Researcher: What is the target?

Modeller: It is an RxLR effector protein from the plant pathogen Phytophthora megakarya, possibly just one domain of it. The binder is an antibody Fv.

Researcher: The target sequence is: MIGKTNPVSDFSMITLGMMLKDVQFKQKMFKIWDKVPLPEIMHKLGASNLKDKKVAEMVTEYVQRLNRQTP

The starting design is: VH: EVQLVESGAEVKKPGASVKVSCKASGYNFTRSLLHWVRQAPGQRLEWMGWIDPKTGYAKYSQKFQDRVTITRDTSASTAYMELSSLRSEDTAIYYCARAKWVRVNTETGHARYALDYWGQGTLVTVSS VL: QSALTQPASVSGSPGQSITISCTGTSSDVGEGNSMSWFQQHPGKAPKLMLYDVSKRPSGVSSRFSGSKSGNTASLTISGLQAEDEADYYCSSTDMYATAVFGGGTKLTVL

Where is the site?

Modeller: It is mostly helical, with nonpolar residues such as L38, P39, M42, L50, V59, V63 and L66, polar ones such as D34, H43 and N67, and loop residues including V36, P37 and Q69. Numbering runs sequentially along each chain, without an antibody numbering scheme. All structures and effects on binding here come from prediction, and none from laboratory measurement.

Researcher: What does heavy-chain D52V do in the first trial?

Modeller: It is predicted to be strongly deleterious. D52, in CDR-H2, rests against target P37, and with valine the model cannot place the antibody reliably. A greasy side chain might seem to suit proline, but the aspartate may help shape its own loop. The starting design remains the parent sequence, the best so far, on which each trial builds.

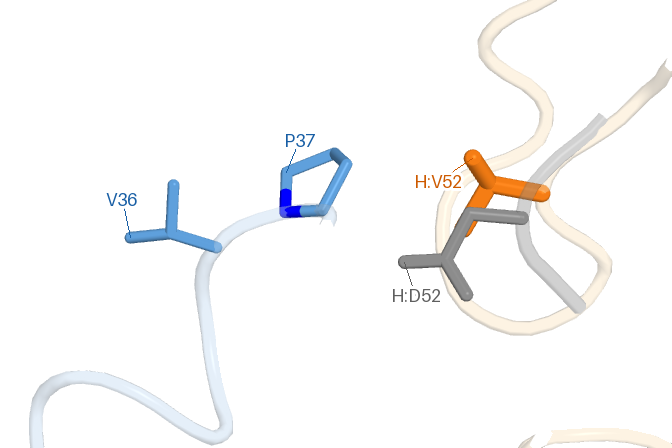
Heavy-chain D52V near target V36 and P37, with the old side chain gray, the new one orange and target residues blue. Here and below, any dashes link polar atoms that lie close in one sampled model; a bond that most other predictions lack is treated as absent in the text.

Researcher: And heavy-chain A111K?

Modeller: That variant is predicted to bind far more weakly and is dropped. A111, in CDR-H3, touches target M42, whereas lysine yields no dependable complex. A long, charged side chain probably fits poorly against this nonpolar surface.

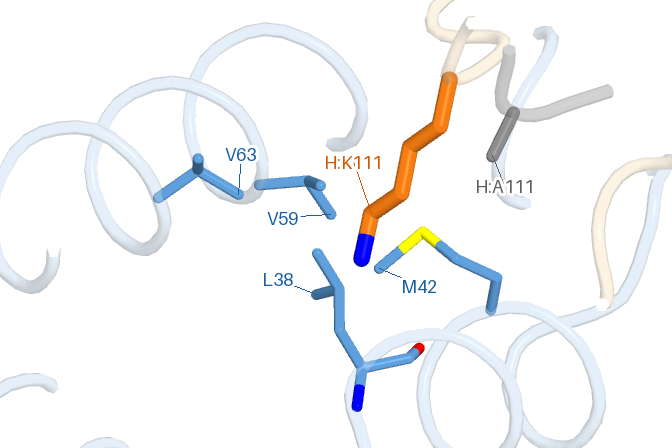
Heavy-chain A111K, laid onto the parent's pose, near target L38, M42, V59 and V63.

Researcher: How does heavy-chain W101F fare?

Modeller: It is predicted to be beneficial and enters the parent sequence. Tryptophan at this CDR-H3 position lies against target L38, T60 and V63. Phenylalanine keeps L38 and V63 but lets go of T60. The smaller ring, which has no polar nitrogen, may settle more comfortably among the aliphatic side chains.

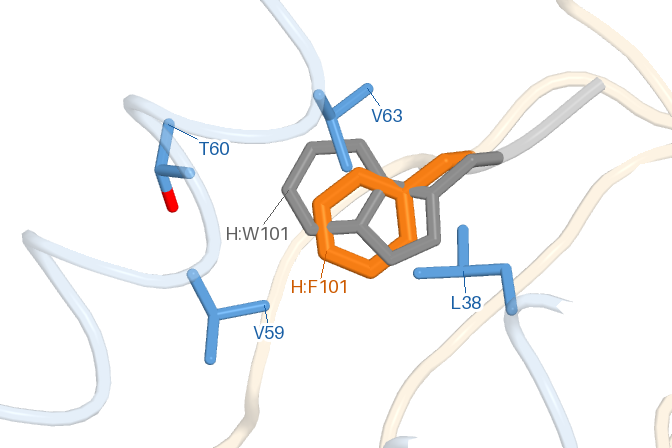
Heavy-chain W101F with target L38, V59, T60 and V63.

Researcher: What about heavy-chain L33P?

Modeller: The swap is predicted to be highly deleterious, so leucine stays. Either residue at this CDR-H1 position meets target P39, so the contacts do not explain the loss. Proline restricts the backbone and lacks an amide hydrogen, which could disturb the base of the loop.

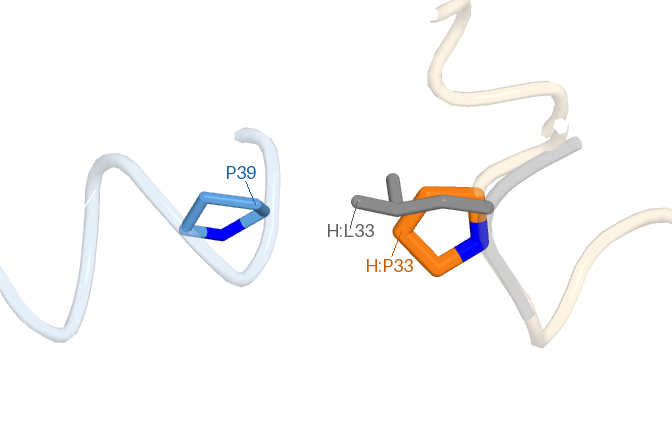
Heavy-chain L33P beside target P39.

Researcher: What happens with light-chain Y96Q?

Modeller: It is predicted to be neutral and is not adopted. Y96, in CDR-L3, leans on target H43 and hydrogen-bonds to it, while glutamine only grazes P39 and H43. Heavy-chain N28 meanwhile gains contact with target Q69. Either the tyrosine contributes little or that gain offsets its loss.

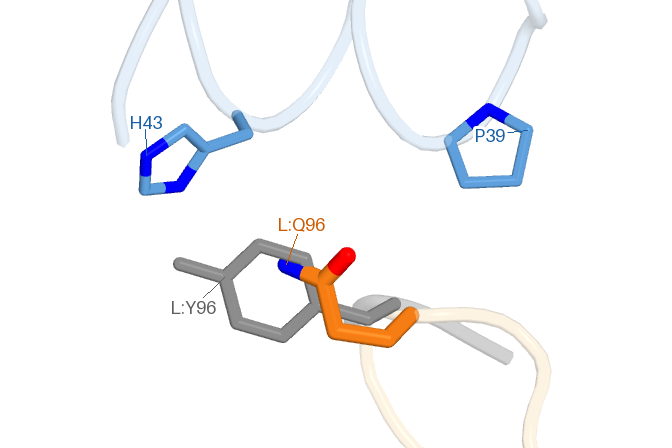
Light-chain Y96Q with target P39 and H43.

Researcher: And heavy-chain F101M?

Modeller: Methionine is predicted to bind much more weakly, and F101 stays. It keeps target L38 and V63 and adds M42. Heavy-chain D52 also gains a hydrogen bond to the target L38 backbone, and heavy-chain T55 reaches target P37. These extra contacts do not account for the result. Perhaps a flat, rigid ring fills the space better than a flexible chain.

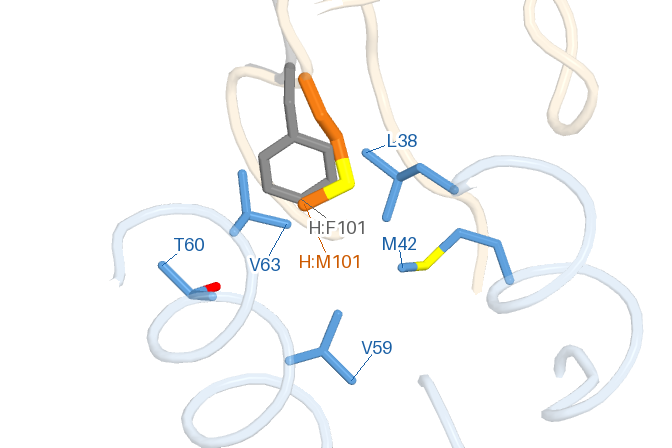
Heavy-chain F101M among target L38, M42, V59, T60 and V63.

Researcher: What does heavy-chain A111F give?

Modeller: It is predicted to be deleterious and is set aside. Alanine meets only target M42, while phenylalanine spreads across P39, M42 and L50. Taken with lysine, this suggests that room is limited, though nonpolar bulk costs less than charged bulk.

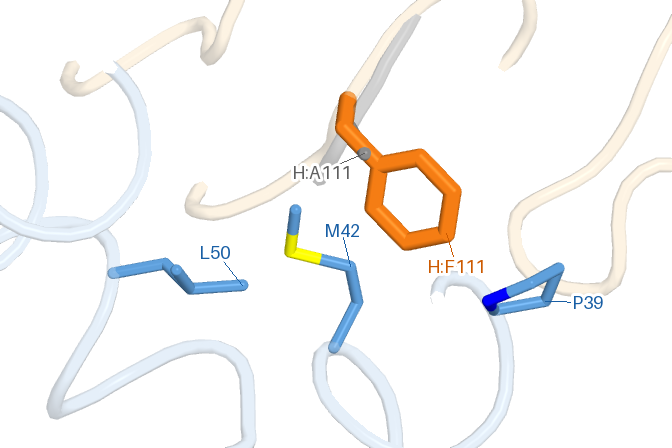
Heavy-chain A111F with target P39, M42 and L50.

Researcher: How about heavy-chain R31G?

Modeller: This design is predicted to bind more tightly and becomes the parent sequence. Arginine, in CDR-H1, lies against target L66 and N67, which glycine hardly reaches. Removing the long side chain may relieve crowding or let the loop take a better shape.

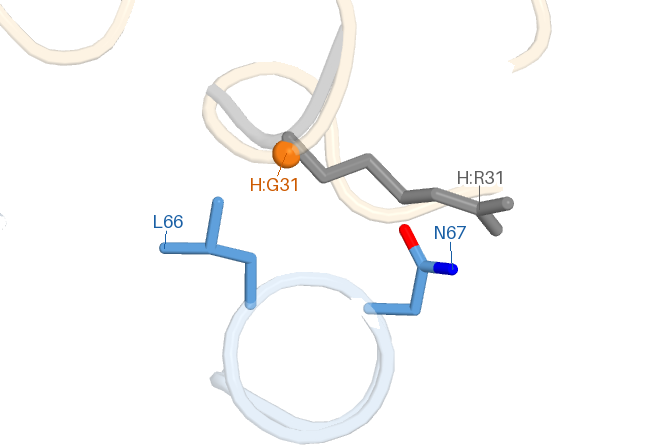
Heavy-chain R31G beside target L66 and N67.

Researcher: Then what does heavy-chain G31L do?

Modeller: It is predicted to be deleterious, so glycine remains. Leucine restores contact with target L66 and N67, while heavy-chain K54 loses target L66 and gains a hydrogen bond to target Y62. Both arginine and leucine trail glycine, which suggests that this spot prefers free space or backbone flexibility.

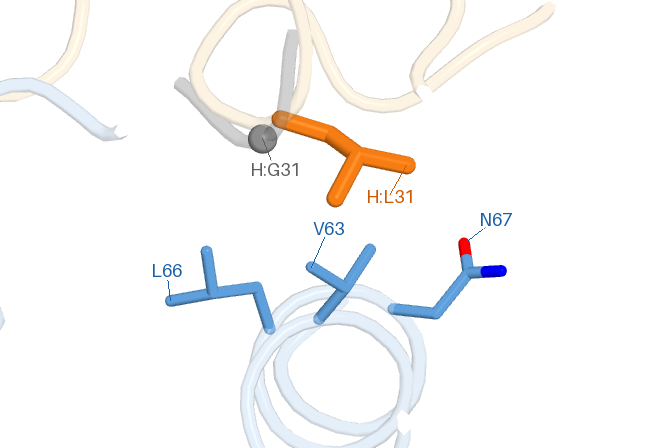
Heavy-chain G31L with target V63, L66 and N67.

Researcher: What comes of heavy-chain N28K/Y57R/F101L?

Modeller: The combination is predicted to be neutral, leaving the parent sequence unchanged. N28, in CDR-H1, hydrogen-bonds to the target backbone at L66 and Q69, whereas lysine touches N67 and bonds to the R68 backbone. In CDR-H2, R57 keeps the tyrosine's contact with target P37 and adds a salt bridge to E40. L101 retains target L38 but trades V63 for M42. Gains and losses may cancel, so no swap can be judged alone.

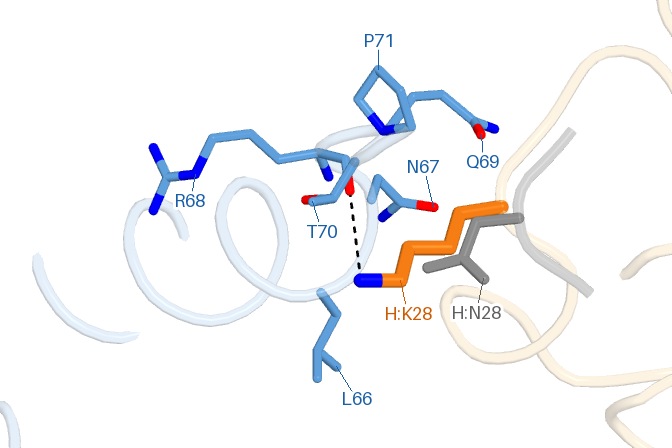
Heavy-chain N28K near target L66, N67, R68 and Q69.

Researcher: And heavy-chain S32Y/Y57K/T108I?

Modeller: Together they are predicted to be beneficial, and all are carried forward. In CDR-H1, S32 only brushes target N67, while tyrosine rests against it and forms a hydrogen bond. Position 57 stays on target P37, and position 108, in CDR-H3, still just skims target A47 and K51. Heavy-chain F101 also picks up target V59. The tyrosine's longer reach is a plausible contributor, but this trial does not isolate it.

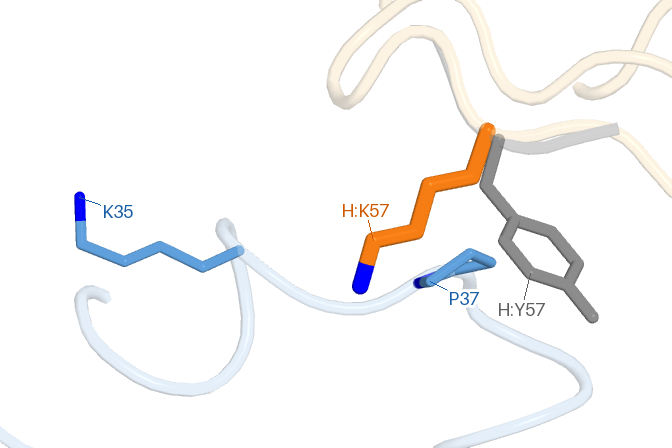
Heavy-chain Y57K with target K35 and P37.

Researcher: What about heavy-chain K54E/F101K with light-chain Y96L?

Modeller: That set is predicted to be severely deleterious and is discarded. In the parent sequence, heavy-chain K54 in CDR-H2 touches target D34 and L66 and hydrogen-bonds to the V36 backbone. Heavy-chain F101 covers target V59 and V63, and light-chain Y96 engages target H43. The variant has no trustworthy placement. Glutamate might repel D34, lysine would bring charge to the valines, and leucine cannot bond to H43, but their effects cannot be separated.

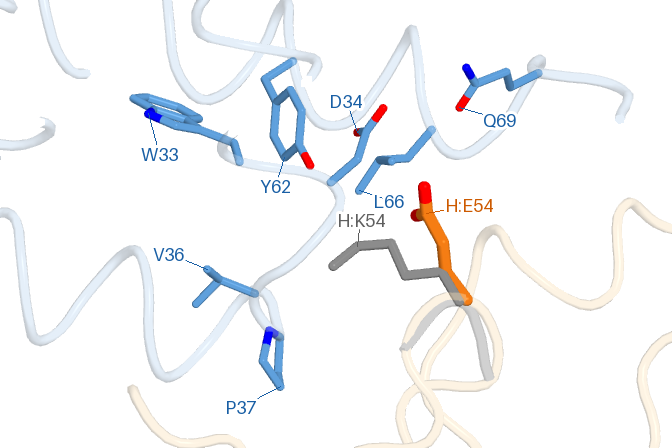
Heavy-chain K54E, laid onto the parent's pose, near target D34, V36, Y62 and L66.

Researcher: How does heavy-chain G31L/K54R/T55R fare?

Modeller: It is predicted to bind far more weakly and is not kept. L31 meets target T70 instead of lying near L66 and N67. R54 loses the lysine's backbone bond and scarcely reaches target D34 and L66. R55 keeps the threonine's contacts with target K35 and V36, adds P37, and hydrogen-bonds to the D34 and V36 backbone. Elsewhere, heavy-chain N28 loses its bond to target L66, and heavy-chain Y32 no longer rests on target N67. CDR-H1 may have shifted, though only G31L has been judged alone.

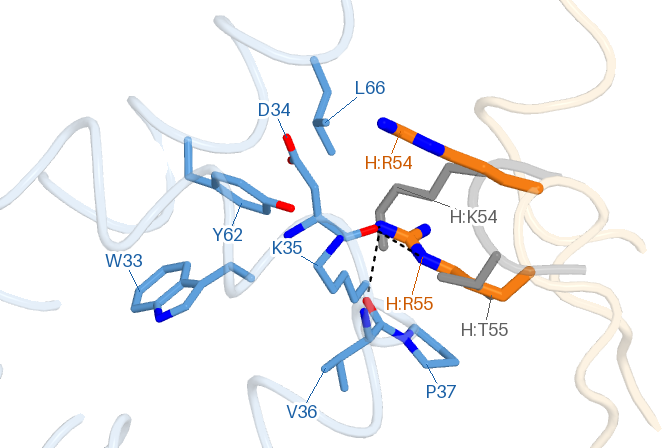
Heavy-chain T55R and K54R with target D34, K35, V36, P37 and L66.

Researcher: What does heavy-chain A111K do in the current parent sequence?

Modeller: It is predicted to be strongly deleterious here too, so alanine stays. This time lysine is modelled against target M42, as alanine is, but heavy-chain F101 loses target V59. That fits the idea that bulk here unsettles the nearby nonpolar contacts.

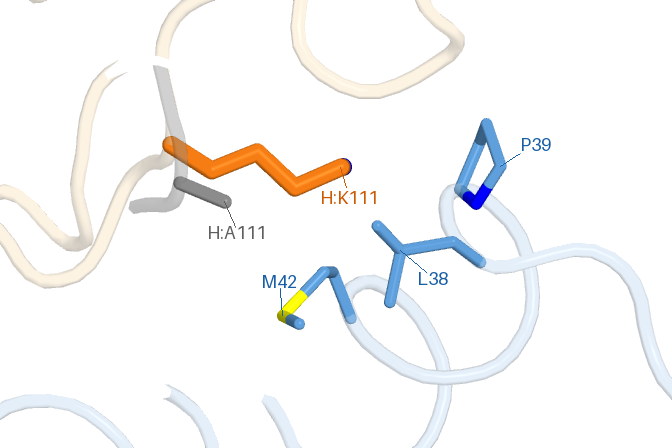
Heavy-chain A111K with target L38, P39 and M42.

Researcher: And heavy-chain K57I?

Modeller: The swap is predicted to be neutral, and lysine is retained. Both side chains lie against target P37, as tyrosine and arginine do. The position seems to need only some hydrocarbon surface beside the proline, with charge optional.

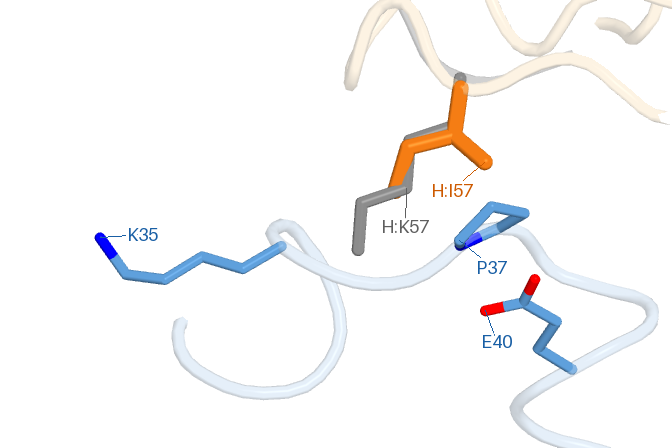
Heavy-chain K57I near target K35, P37 and E40.

Researcher: What about heavy-chain K54V?

Modeller: Valine is predicted to bind more weakly, so K54 remains. It loses the hydrogen bond to the target V36 backbone and the contact with L66, and only brushes D34. Heavy-chain F101 also slips off target V59. Lysine's reach and terminal amine probably both matter, and the arginine-containing variant hints that positive charge alone may not suffice.

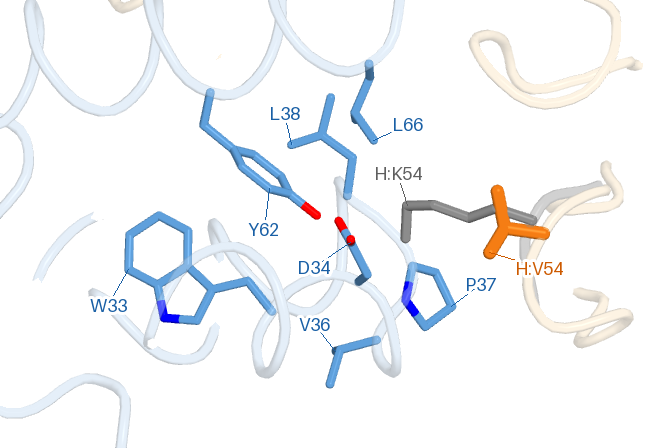
Heavy-chain K54V with target D34, V36, Y62 and L66.

Researcher: What does heavy-chain E107T do?

Modeller: It is predicted to be neutral and is not taken up. Glutamate and threonine at this CDR-H3 position both make only glancing contact with target K51, so the negative charge apparently adds little.

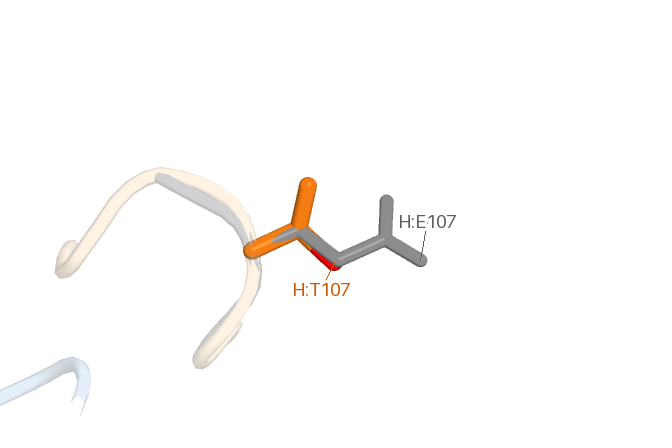
Heavy-chain E107T, with no target residue close enough to be drawn.

Researcher: Which design is best overall?

Modeller: It carries heavy-chain R31G/S32Y/Y57K/W101F/T108I, with the light chain unchanged. It is predicted to bind far more tightly than the starting design, and its modelled interface is confident.

The final sequence is: VH: EVQLVESGAEVKKPGASVKVSCKASGYNFTGYLLHWVRQAPGQRLEWMGWIDPKTGKAKYSQKFQDRVTITRDTSASTAYMELSSLRSEDTAIYYCARAKFVRVNTEIGHARYALDYWGQGTLVTVSS VL: QSALTQPASVSGSPGQSITISCTGTSSDVGEGNSMSWFQQHPGKAPKLMLYDVSKRPSGVSSRFSGSKSGNTASLTISGLQAEDEADYYCSSTDMYATAVFGGGTKLTVL

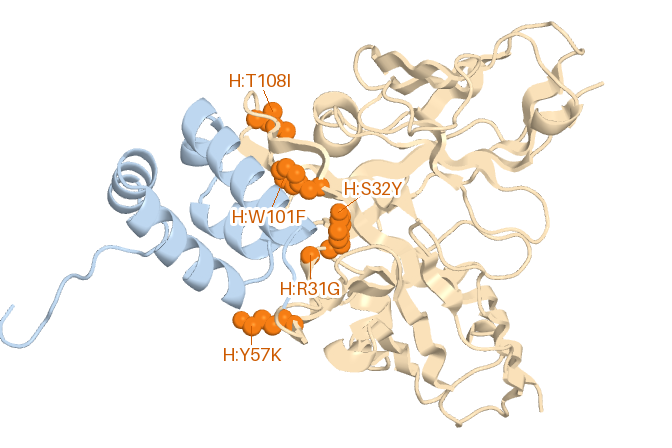
The whole final complex, with the target pale blue, the binder pale orange and side chains that differ from the start as orange spheres.

Researcher: So what does this target want from a binder?

Modeller: The predictions favor a close nonpolar fit from the heavy-chain CDR-H3, with phenylalanine at 101 against target V59 and V63 and a small alanine at 111 against M42. Heavy-chain V104 extends that patch to target L50, A56 and V59, though it is never varied.

Around target D34 to P39, they favor keeping heavy-chain L33, D52 and K54, the last bonding to the target backbone. Heavy-chain W50 and T55 also line that stretch. Near target L66 and N67, they favor glycine at heavy-chain 31, and the best design has a hydrogen-bonding tyrosine at 32, although its benefit is seen only in combination. Heavy-chain 57 and 107 and light-chain 96 tolerate the single swaps tried in the later or intermediate parents.

In the heavy chain, the predictions argue against bulk at 31, bulk or charge at 111, methionine at 101, proline at 33, and valine at 52 or 54. Extra contacts alone are a poor guide on this surface, where a smaller side chain is sometimes predicted to bind more tightly.